The binder covers a surface of a bacterial iron-sulfur cluster assembly accessory protein where a helix lies beside the edge of a beta sheet. Hydrophobic side chains occupy the middle of this patch, with charged ones around it.

Target sequence: MELTFTPKAERFIQRMITFGGGSSASAFRLAVKPGGCSGLSYEFRIVESPEPGDVAITSSGIPVFLEQESVPFLNGVVVDCEDSLMHTGLVFTNPNAAASCGCGTSFTPKE

Starting minibinder: RRIEVRFDPDDDEFDILFVFAYDEKNKSYYPLAYRFRKSTSEKEIRKQIDEAIKILEKLLEKN

A model of the two together, with the target as the first chain:
Amino acid sequence: MELTFTPKAERFIQRMITFGGGSSASAFRLAVKPGGCSGLSYEFRIVESPEPGDVAITSSGIPVFLEQESVPFLNGVVVDCEDSLMHTGLVFTNPNAAASCGCGTSFTPKE
Amino acid sequence: RRIEVRFDPDDDEFDILFVFAYDEKNKSYYPLAYRFRKSTSEKEIRKQIDEAIKILEKLLEKN
């Protein structure tokens, strides 16, 4: 399983954990759900424990859980952080995308 | 009540708006974040907060 977080994404995740009242034991949970302009969207939340079947990895000391059913879609993904006006947060570069636009990494977080 | 809005100064030009939806049953939360220039109007910020709340309410209903 190859999932990469840039240093910028790692710092942003830590800010979400700290500001949301989490602890060093809190984890970033990532799933891929149907939705968005390319047919798939990323859903994430901060959790205190894995769900049954979650795949556990660590990125620079941040515990990361992956939804088991989402793993095939996440292999090779790079998680970065965008700082554009009005749109900040994690962005995903996914080599497994069946369809992508010229912008390449835009998935809507809306469902 | 279950949704909290927070601003965090990022640097001299920007603030980060965090909107968190807490799921007490699962001891977890959904974070949304938005980056605004400090000069961004209150009206634009409020619009983003309202949209974020709608997103988060739907996520909470799924739990």
């Amino acid at each position: 399983m190859e999932l990469t977080f840039t240093p910028k994404a790692e710092r942003f995740i830590q800010r979400m954990i700290t500001f949301g009242g989490g602890s060093s034991a809190s984890a970033f949970r990532l799933a891929v759900k149907p939705g968005g302009c390319s047919g798939l969207s990323y859903e994430f939340r901060i959790v205190e424990s894995p769900e049954p079947g979650d795949v556990a990895i660590t990125s620079s000391g941040i515990p990361v859980f992956l939804e088991q059913e989402s793993v095939p879609f996440l292999n090779g993904v790079v998680v970065d952080c965008e700082d554009s006006l009005m749109h900040t947060g994690l962005v995903f570069t996914n080599p497994n995308a069946a369809a992508s636009c010229g912008c390449g990494t835009s998935f809507t977080p809306k469902e | 009540r279950r949704i909290e809005v927070r601003f965090d100064p990022d640097d001299d030009e920007f603030d980060i708006l965090f909107v968190f939806a807490y799921d007490e049953k699962n001891k977890s939360y959904y974070p949304l974040a938005y980056r605004f220039r400090k000069s961004t109007s209150e009206k634009e910020i409020r619009k983003q907060i309202d949209e974020a709340i709608k997103i988060l309410e739907k996520l909470l209903e799924k739990n």

All structures and binding effects described here are computed, and none is measured. Residues belong to the binder unless marked as the target's. Each candidate is built from, and compared with, the best so far, called the working design.

The first candidate has threonine in place of Phe18, glycine in place of Ser28 and isoleucine in place of Arg35. Phe18 rests on target Met16 and Phe19, Ser28 hydrogen-bonds to target Arg45, and Arg35 meets target Asp83 and Thr88. The model reports greatly impaired binding, with no reliable placement. Losing the central ring may matter, but the mutations cannot be separated.

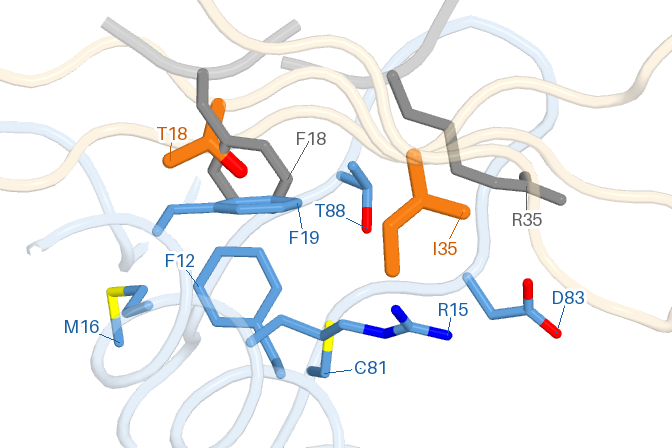
Isoleucine in place of Arg35 and threonine in place of Phe18, with old side chains gray, new ones orange, and target residues including Met16, Phe19 and Asp83 blue. Only one of the repeated predictions is pictured each time, with dashes for its possible hydrogen bonds; the text follows the consensus of the predictions, so the two can differ.

Next come arginine in place of Asn26, glycine in place of Ser28 and tryptophan in place of Tyr29. Asn26 has no steady partner, Ser28 bonds to target Arg45, and Tyr29 to the backbone of target Met16, Ile17 and Ile46. In the calculation, the set appears neutral and is not kept. Arg26 forms a salt bridge with target Glu43, though near positive charges, and Trp29 retains the backbone pairing with target Ile46. The lost serine and tyrosine side-chain bonds may offset the gain.

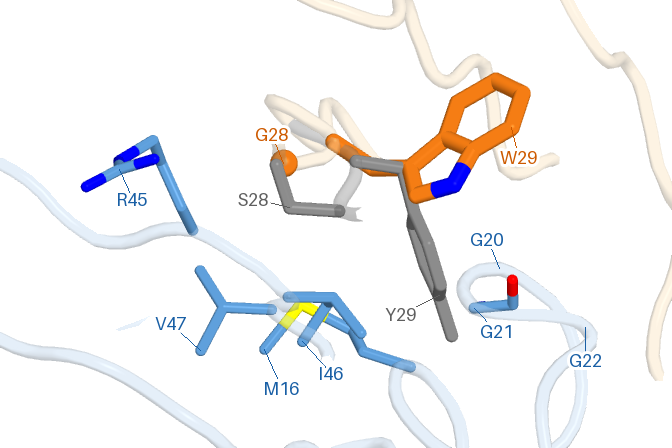
Tryptophan in place of Tyr29 and glycine in place of Ser28, near target Gly20, Arg45 and Ile46.

Consider methionine in place of Glu4, tryptophan in place of both Phe18 and Tyr29, and valine in place of Phe36. Glu4 has no regular contact, Phe18 and Tyr29 sit as before, and Phe36 touches target Met86. Predicted affinity rises, and this becomes the working design. Trp18 spans target Phe12, Arg15, Met16 and Phe19, and Met4 covers target Gly20, while Val36 lets go. Broader hydrophobic cover of the helix plausibly helps.

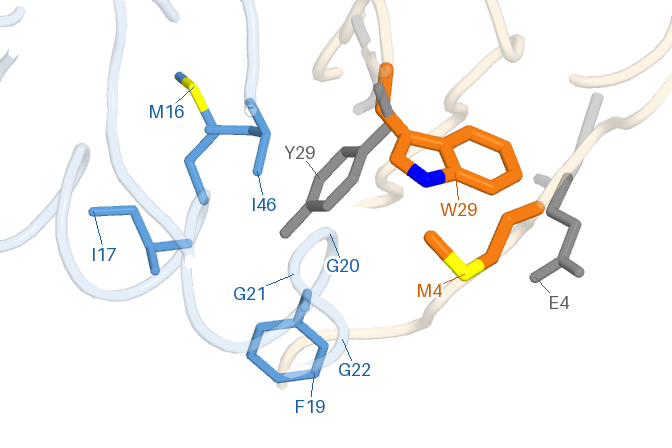
Tryptophan in place of Tyr29 and methionine in place of Glu4, near target Phe19, Gly20 and Ile46.

The following candidate puts tyrosine in place of Phe7, valine in place of Asp10, isoleucine in place of Phe20 and asparagine in place of Leu32. Asp10 pairs with target Arg11 and Phe20 covers target Phe19 and Gly20; the others contribute little contact. As modelled, it underperforms the working design. Ile20 keeps its partners, but Val10 cannot form the salt bridge and Met4 leaves target Gly20, both possible costs.

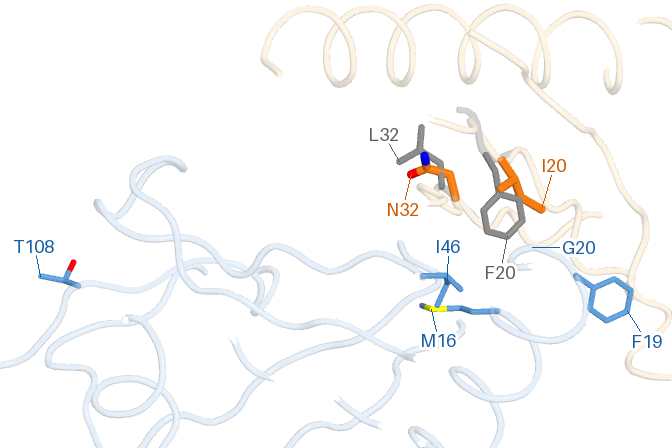
Isoleucine in place of Phe20 and asparagine in place of Leu32, with target Met16, Phe19 and Gly20.

Now take phenylalanine in place of Ile3, arginine in place of Asn26 and glycine in place of Ser28. Ile3 is off the interface, while Asn26 and Ser28 touch target Arg45. The model indicates improved binding, and all are carried forward. Arg26 again pairs with target Glu43, and the backbones of Arg26 and Lys27 bond to target Arg45. These links may help, although Arg26 and Gly28 brought no net gain earlier, and Phe3 could act through the fold.

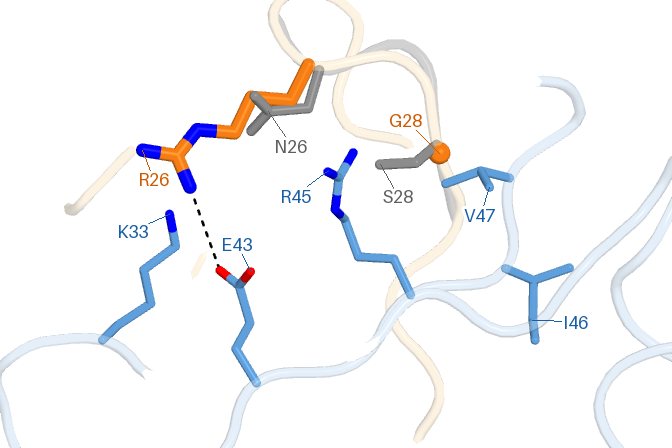
Arginine in place of Asn26 and glycine in place of Ser28, beside target Glu43 and Arg45.

Another candidate carries tryptophan in place of Asp10 and Tyr30, glutamine in place of Trp29 and histidine in place of Arg35. Asp10 engages target Arg11, Trp29 target Ile46, Tyr30 target Glu43 and Arg45, and Arg35 target Asp83. By the prediction, these compromise binding. His35 hydrogen-bonds to target Asp83 and Thr88, and Trp10 leans on target Arg15, perhaps too little to repay the lost salt bridge at position 10 and hydrogen bond at 30.

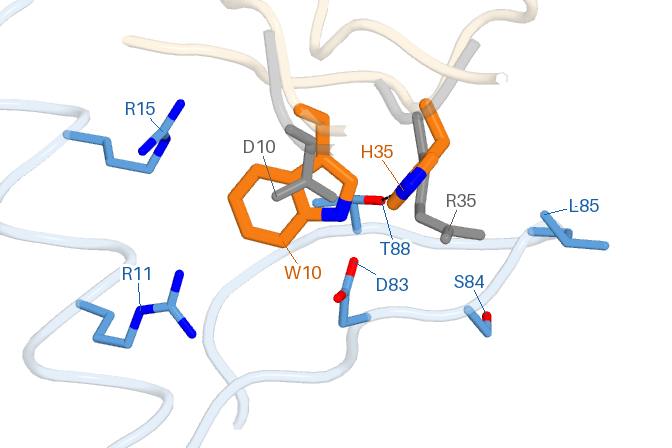
Histidine in place of Arg35 and tryptophan in place of Asp10, near target Arg11, Arg15 and Asp83.

Then come tyrosine in place of Trp18, histidine in place of Ala33 and serine in place of Tyr34. Trp18 covers the target helix, Ala33 touches target Phe12, and Tyr34 grazes target Thr88. Computed affinity falls steeply, leaving no trustworthy complex. A smaller ring at 18 may cover less, and histidine may crowd the space at 33.

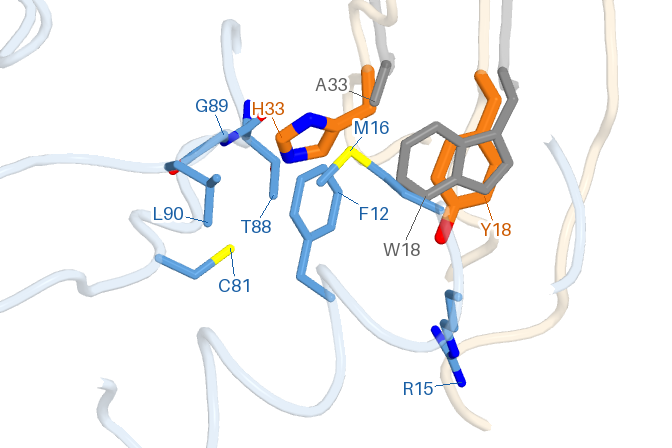
Histidine in place of Ala33 and tyrosine in place of Trp18, with target Phe12, Arg15 and Met16.

The next set is glycine in place of Phe7, valine in place of Asp8, glutamate in place of Tyr30 and arginine in place of Ala33. Phe7 skims target Phe19, Asp8 pairs with target Arg15, Tyr30 bonds to target Glu43, and Ala33 meets target Phe12. The candidate trails far behind in the prediction, and its position is uncertain. Valine cannot make a salt bridge, and glutamate might repel target Glu43.

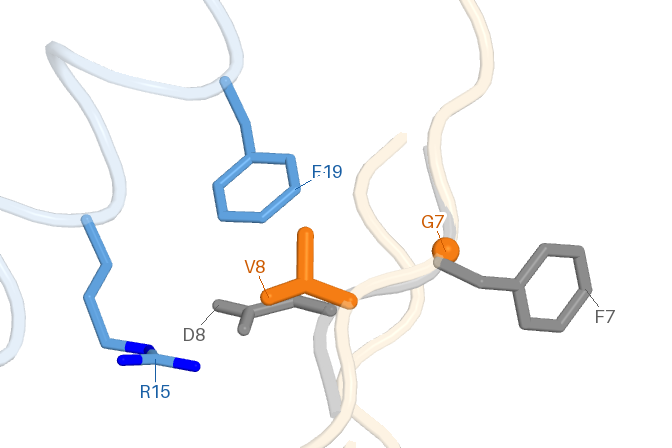
Valine in place of Asp8 and glycine in place of Phe7, laid onto the earlier design's pose by target Arg15 and Phe19.

Turn to proline in place of Asp12, tryptophan in place of Tyr22 and arginine in place of Lys58, none of which currently has a steady target contact. The model gives improved binding, and the working design adopts them. The new residues also stay off the target, yet Asp10 gains a salt bridge with target Arg15 and Asp23 with target Arg45, while several backbone bonds disappear. The effect seems indirect, perhaps through proline stiffening its loop.

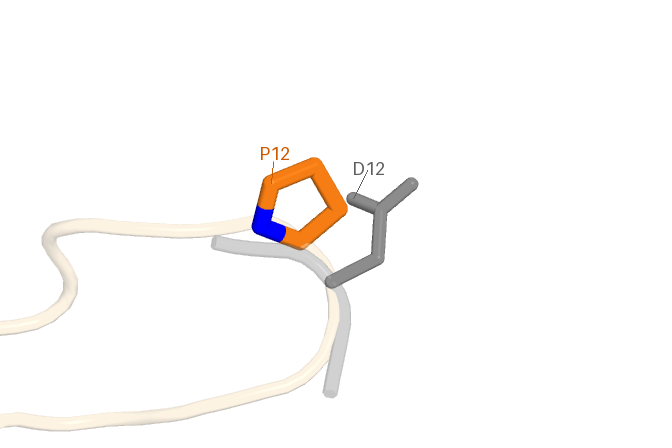
Proline in place of Asp12, with no target residue close enough to draw.

Here we have leucine in place of Phe7, alanine in place of Thr40 and asparagine in place of Asp50. Only Phe7 reaches the target, brushing its Phe19. In the calculation, binding appears badly compromised. Asp10 loses target Arg11, and Glu13 approaches the like-charged target Asp83, but the mutated residues' own contacts do not explain the drop.

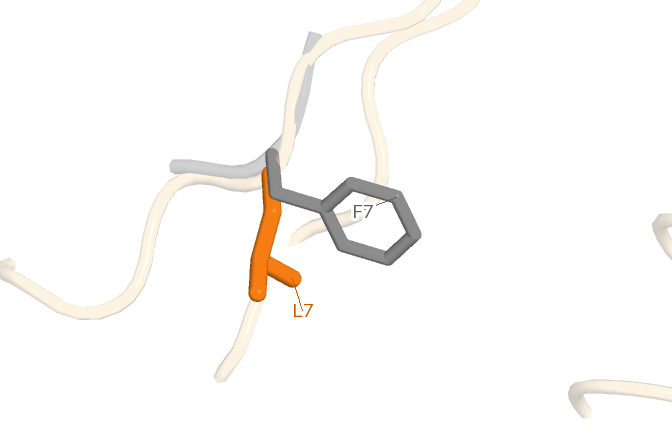
Leucine in place of Phe7, with no target residue near enough to show.

Next are tryptophan in place of Arg6, tyrosine in place of Asp8 and glutamine in place of Tyr30. Arg6 bonds to the backbone of target Phe19, Asp8 pairs with target Arg15, and Tyr30 lies against target Arg45. Predicted affinity drops sharply. Trp6 keeps the bond and Gln30 adds bonds to target Phe44 and Arg45, but the salt bridges from position 8 to target Arg15 and from Asp10 to target Arg11 vanish. Packing apparently cannot replace charge pairing here.

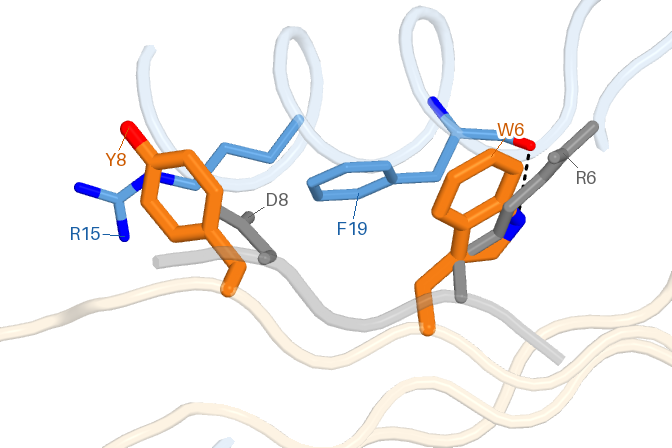
Tyrosine in place of Asp8 and tryptophan in place of Arg6, beside target Arg15 and Phe19.

Consider alanine in place of Asp8, methionine in place of Arg26, leucine in place of Tyr30 and histidine in place of Leu60. Asp8 and Arg26 pair with target Arg15 and Glu43 respectively; Tyr30 and, faintly, Leu60 touch target Arg45. As modelled, the binder performs far below the working design. Met26 and Leu30 still contact target Arg45, but both salt bridges go, as does that between Asp10 and target Arg15, probably weakening both flanks.

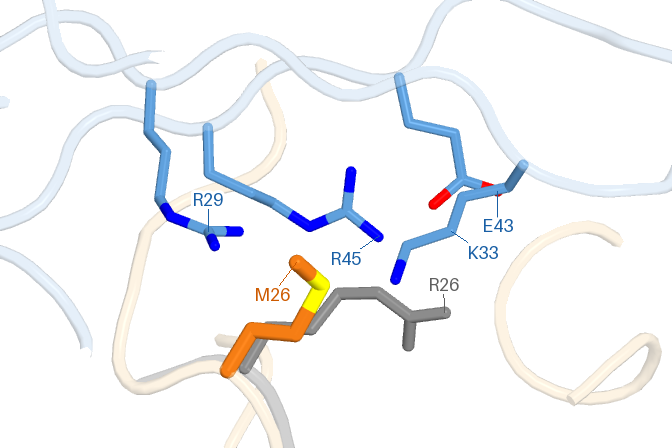
Methionine in place of Arg26, near target Lys33, Glu43 and Arg45.

The following candidate has histidine in place of Arg26, phenylalanine in place of Lys27, leucine in place of Ala33 and asparagine in place of Arg35. The arginines pair with target Glu43 and Asp83, Lys27 grazes target Val47 and Glu51, and Ala33 touches target Phe12. The model reports severely impaired binding and no dependable pose. Lost positive charge and crowding at 33 are both plausible causes.

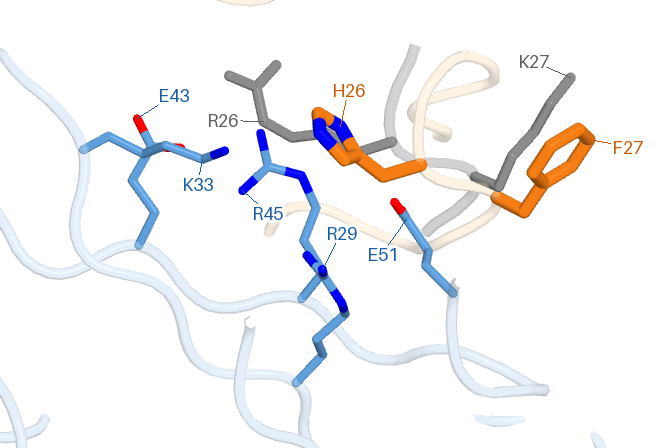
Histidine in place of Arg26 and phenylalanine in place of Lys27, near target Glu43, Arg45 and Glu51.

Now take leucine in place of Phe7, asparagine in place of Asp15 and arginine in place of Lys27. Phe7 and Lys27 only skim the target, and Asp15 has no steady partner there. By the prediction, these are neutral, so the working design stands. Contacts hardly change. Since Leu7 is tolerated here, the earlier drop with it more likely involves Ala40 or Asn50.

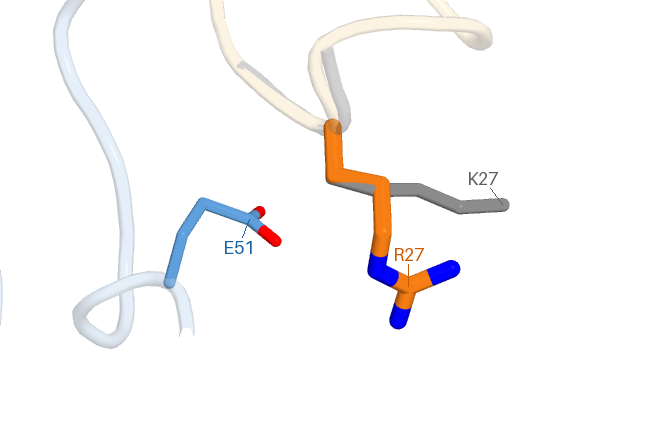
Arginine in place of Lys27, beside target Glu51.

Another set is glutamine in place of Arg6, glutamate in place of Asp8 and methionine in place of Arg35, whose partners are target Phe19, Arg15 and Asp83 respectively. Computed affinity falls a long way. Glu8 preserves its salt bridge, but Gln6 loses the backbone bond, Met35 loses target Asp83, and Asp10 loses target Arg11. Keeping an acid at 8 is evidently not enough.

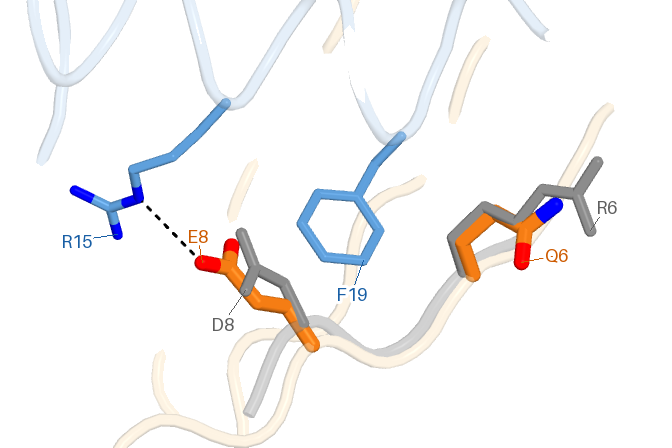
Glutamate in place of Asp8 and glutamine in place of Arg6, with target Arg15 and Phe19.

Then come asparagine in place of Asp8, glutamate in place of Lys27, valine in place of Pro31 and tyrosine in place of Arg35. Asp8 and Arg35 hold target Arg15 and Asp83, Lys27 lies near target Glu51, and Pro31 nestles against target Met16 and Phe44. The candidate greatly underperforms in the model, with no clear docking position. Removing charge pairs while disturbing central packing may be responsible.

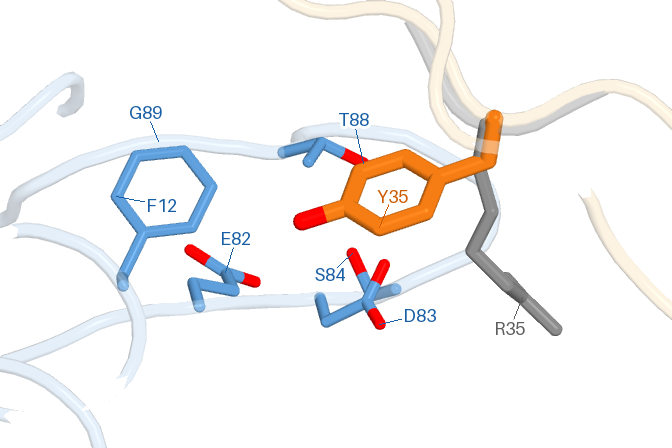
Tyrosine in place of Arg35, laid onto the earlier design's pose near target Asp83 and Thr88.

Turn to phenylalanine in place of Met4, lysine in place of Arg6 and valine in place of Phe20, all of which cover target Phe19 or Gly20. The model indicates strongly impaired binding. Phe4 still meets target Gly20, but Lys6 lacks the backbone bond to target Phe19, and Val20 scarcely reaches the helix. Glycine has no side chain, so covering it probably needs reach from the binder.

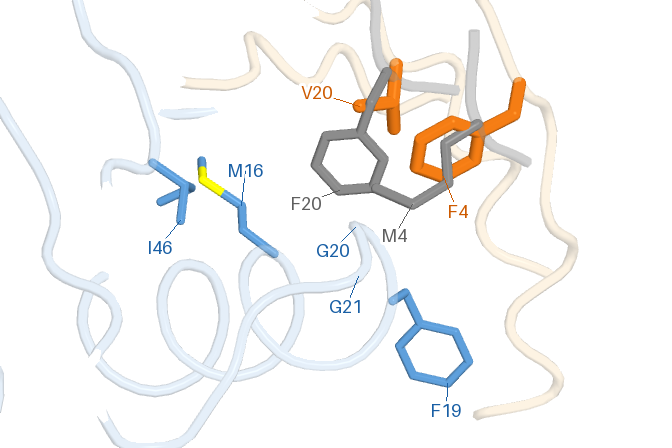
Valine in place of Phe20 and phenylalanine in place of Met4, near target Phe19 and Gly20.

The best design overall is the one that introduced Pro12, Trp22 and Arg58, retaining Phe3, Met4, Trp18, Arg26, Gly28, Trp29 and Val36. It is predicted to bind far better than the start, with a confidently modelled interface.

Final sequence: RRFMVRFDPDDPEFDILWVFAWDEKRKGWYPLAYRVRKSTSEKEIRKQIDEAIKILERLLEKN

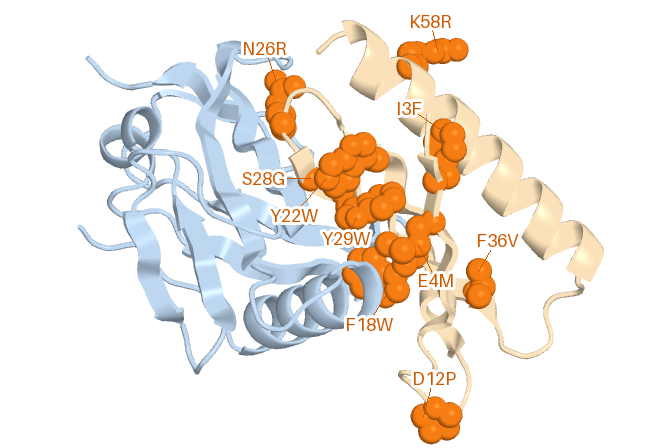
The final complex, target pale blue and binder pale orange, with side chains that differ from the start as orange spheres.

The predictions favor broad hydrophobic cover of the target helix: tryptophan at 18 across target Phe12, Arg15, Met16 and Phe19, with Phe20 and Met4 over target Gly20. Compact Pro31 and Ala33 fit beside them, and the backbone at 29 pairs with target Ile46. Around this center they favor complementary charges: Asp8 and Asp10 for target Arg15 and Arg11, Asp23 for target Arg45, Arg26 for target Glu43, and Arg35 for target Asp83. Arg6 adds a bond to the backbone of target Phe19.

They disfavor shrinking the rings at 18 and 20, enlarging Ala33, and neutralizing the charged partners. Because mutations always came in groups, these preferences are inferred from patterns across candidates, and none is established for a single residue.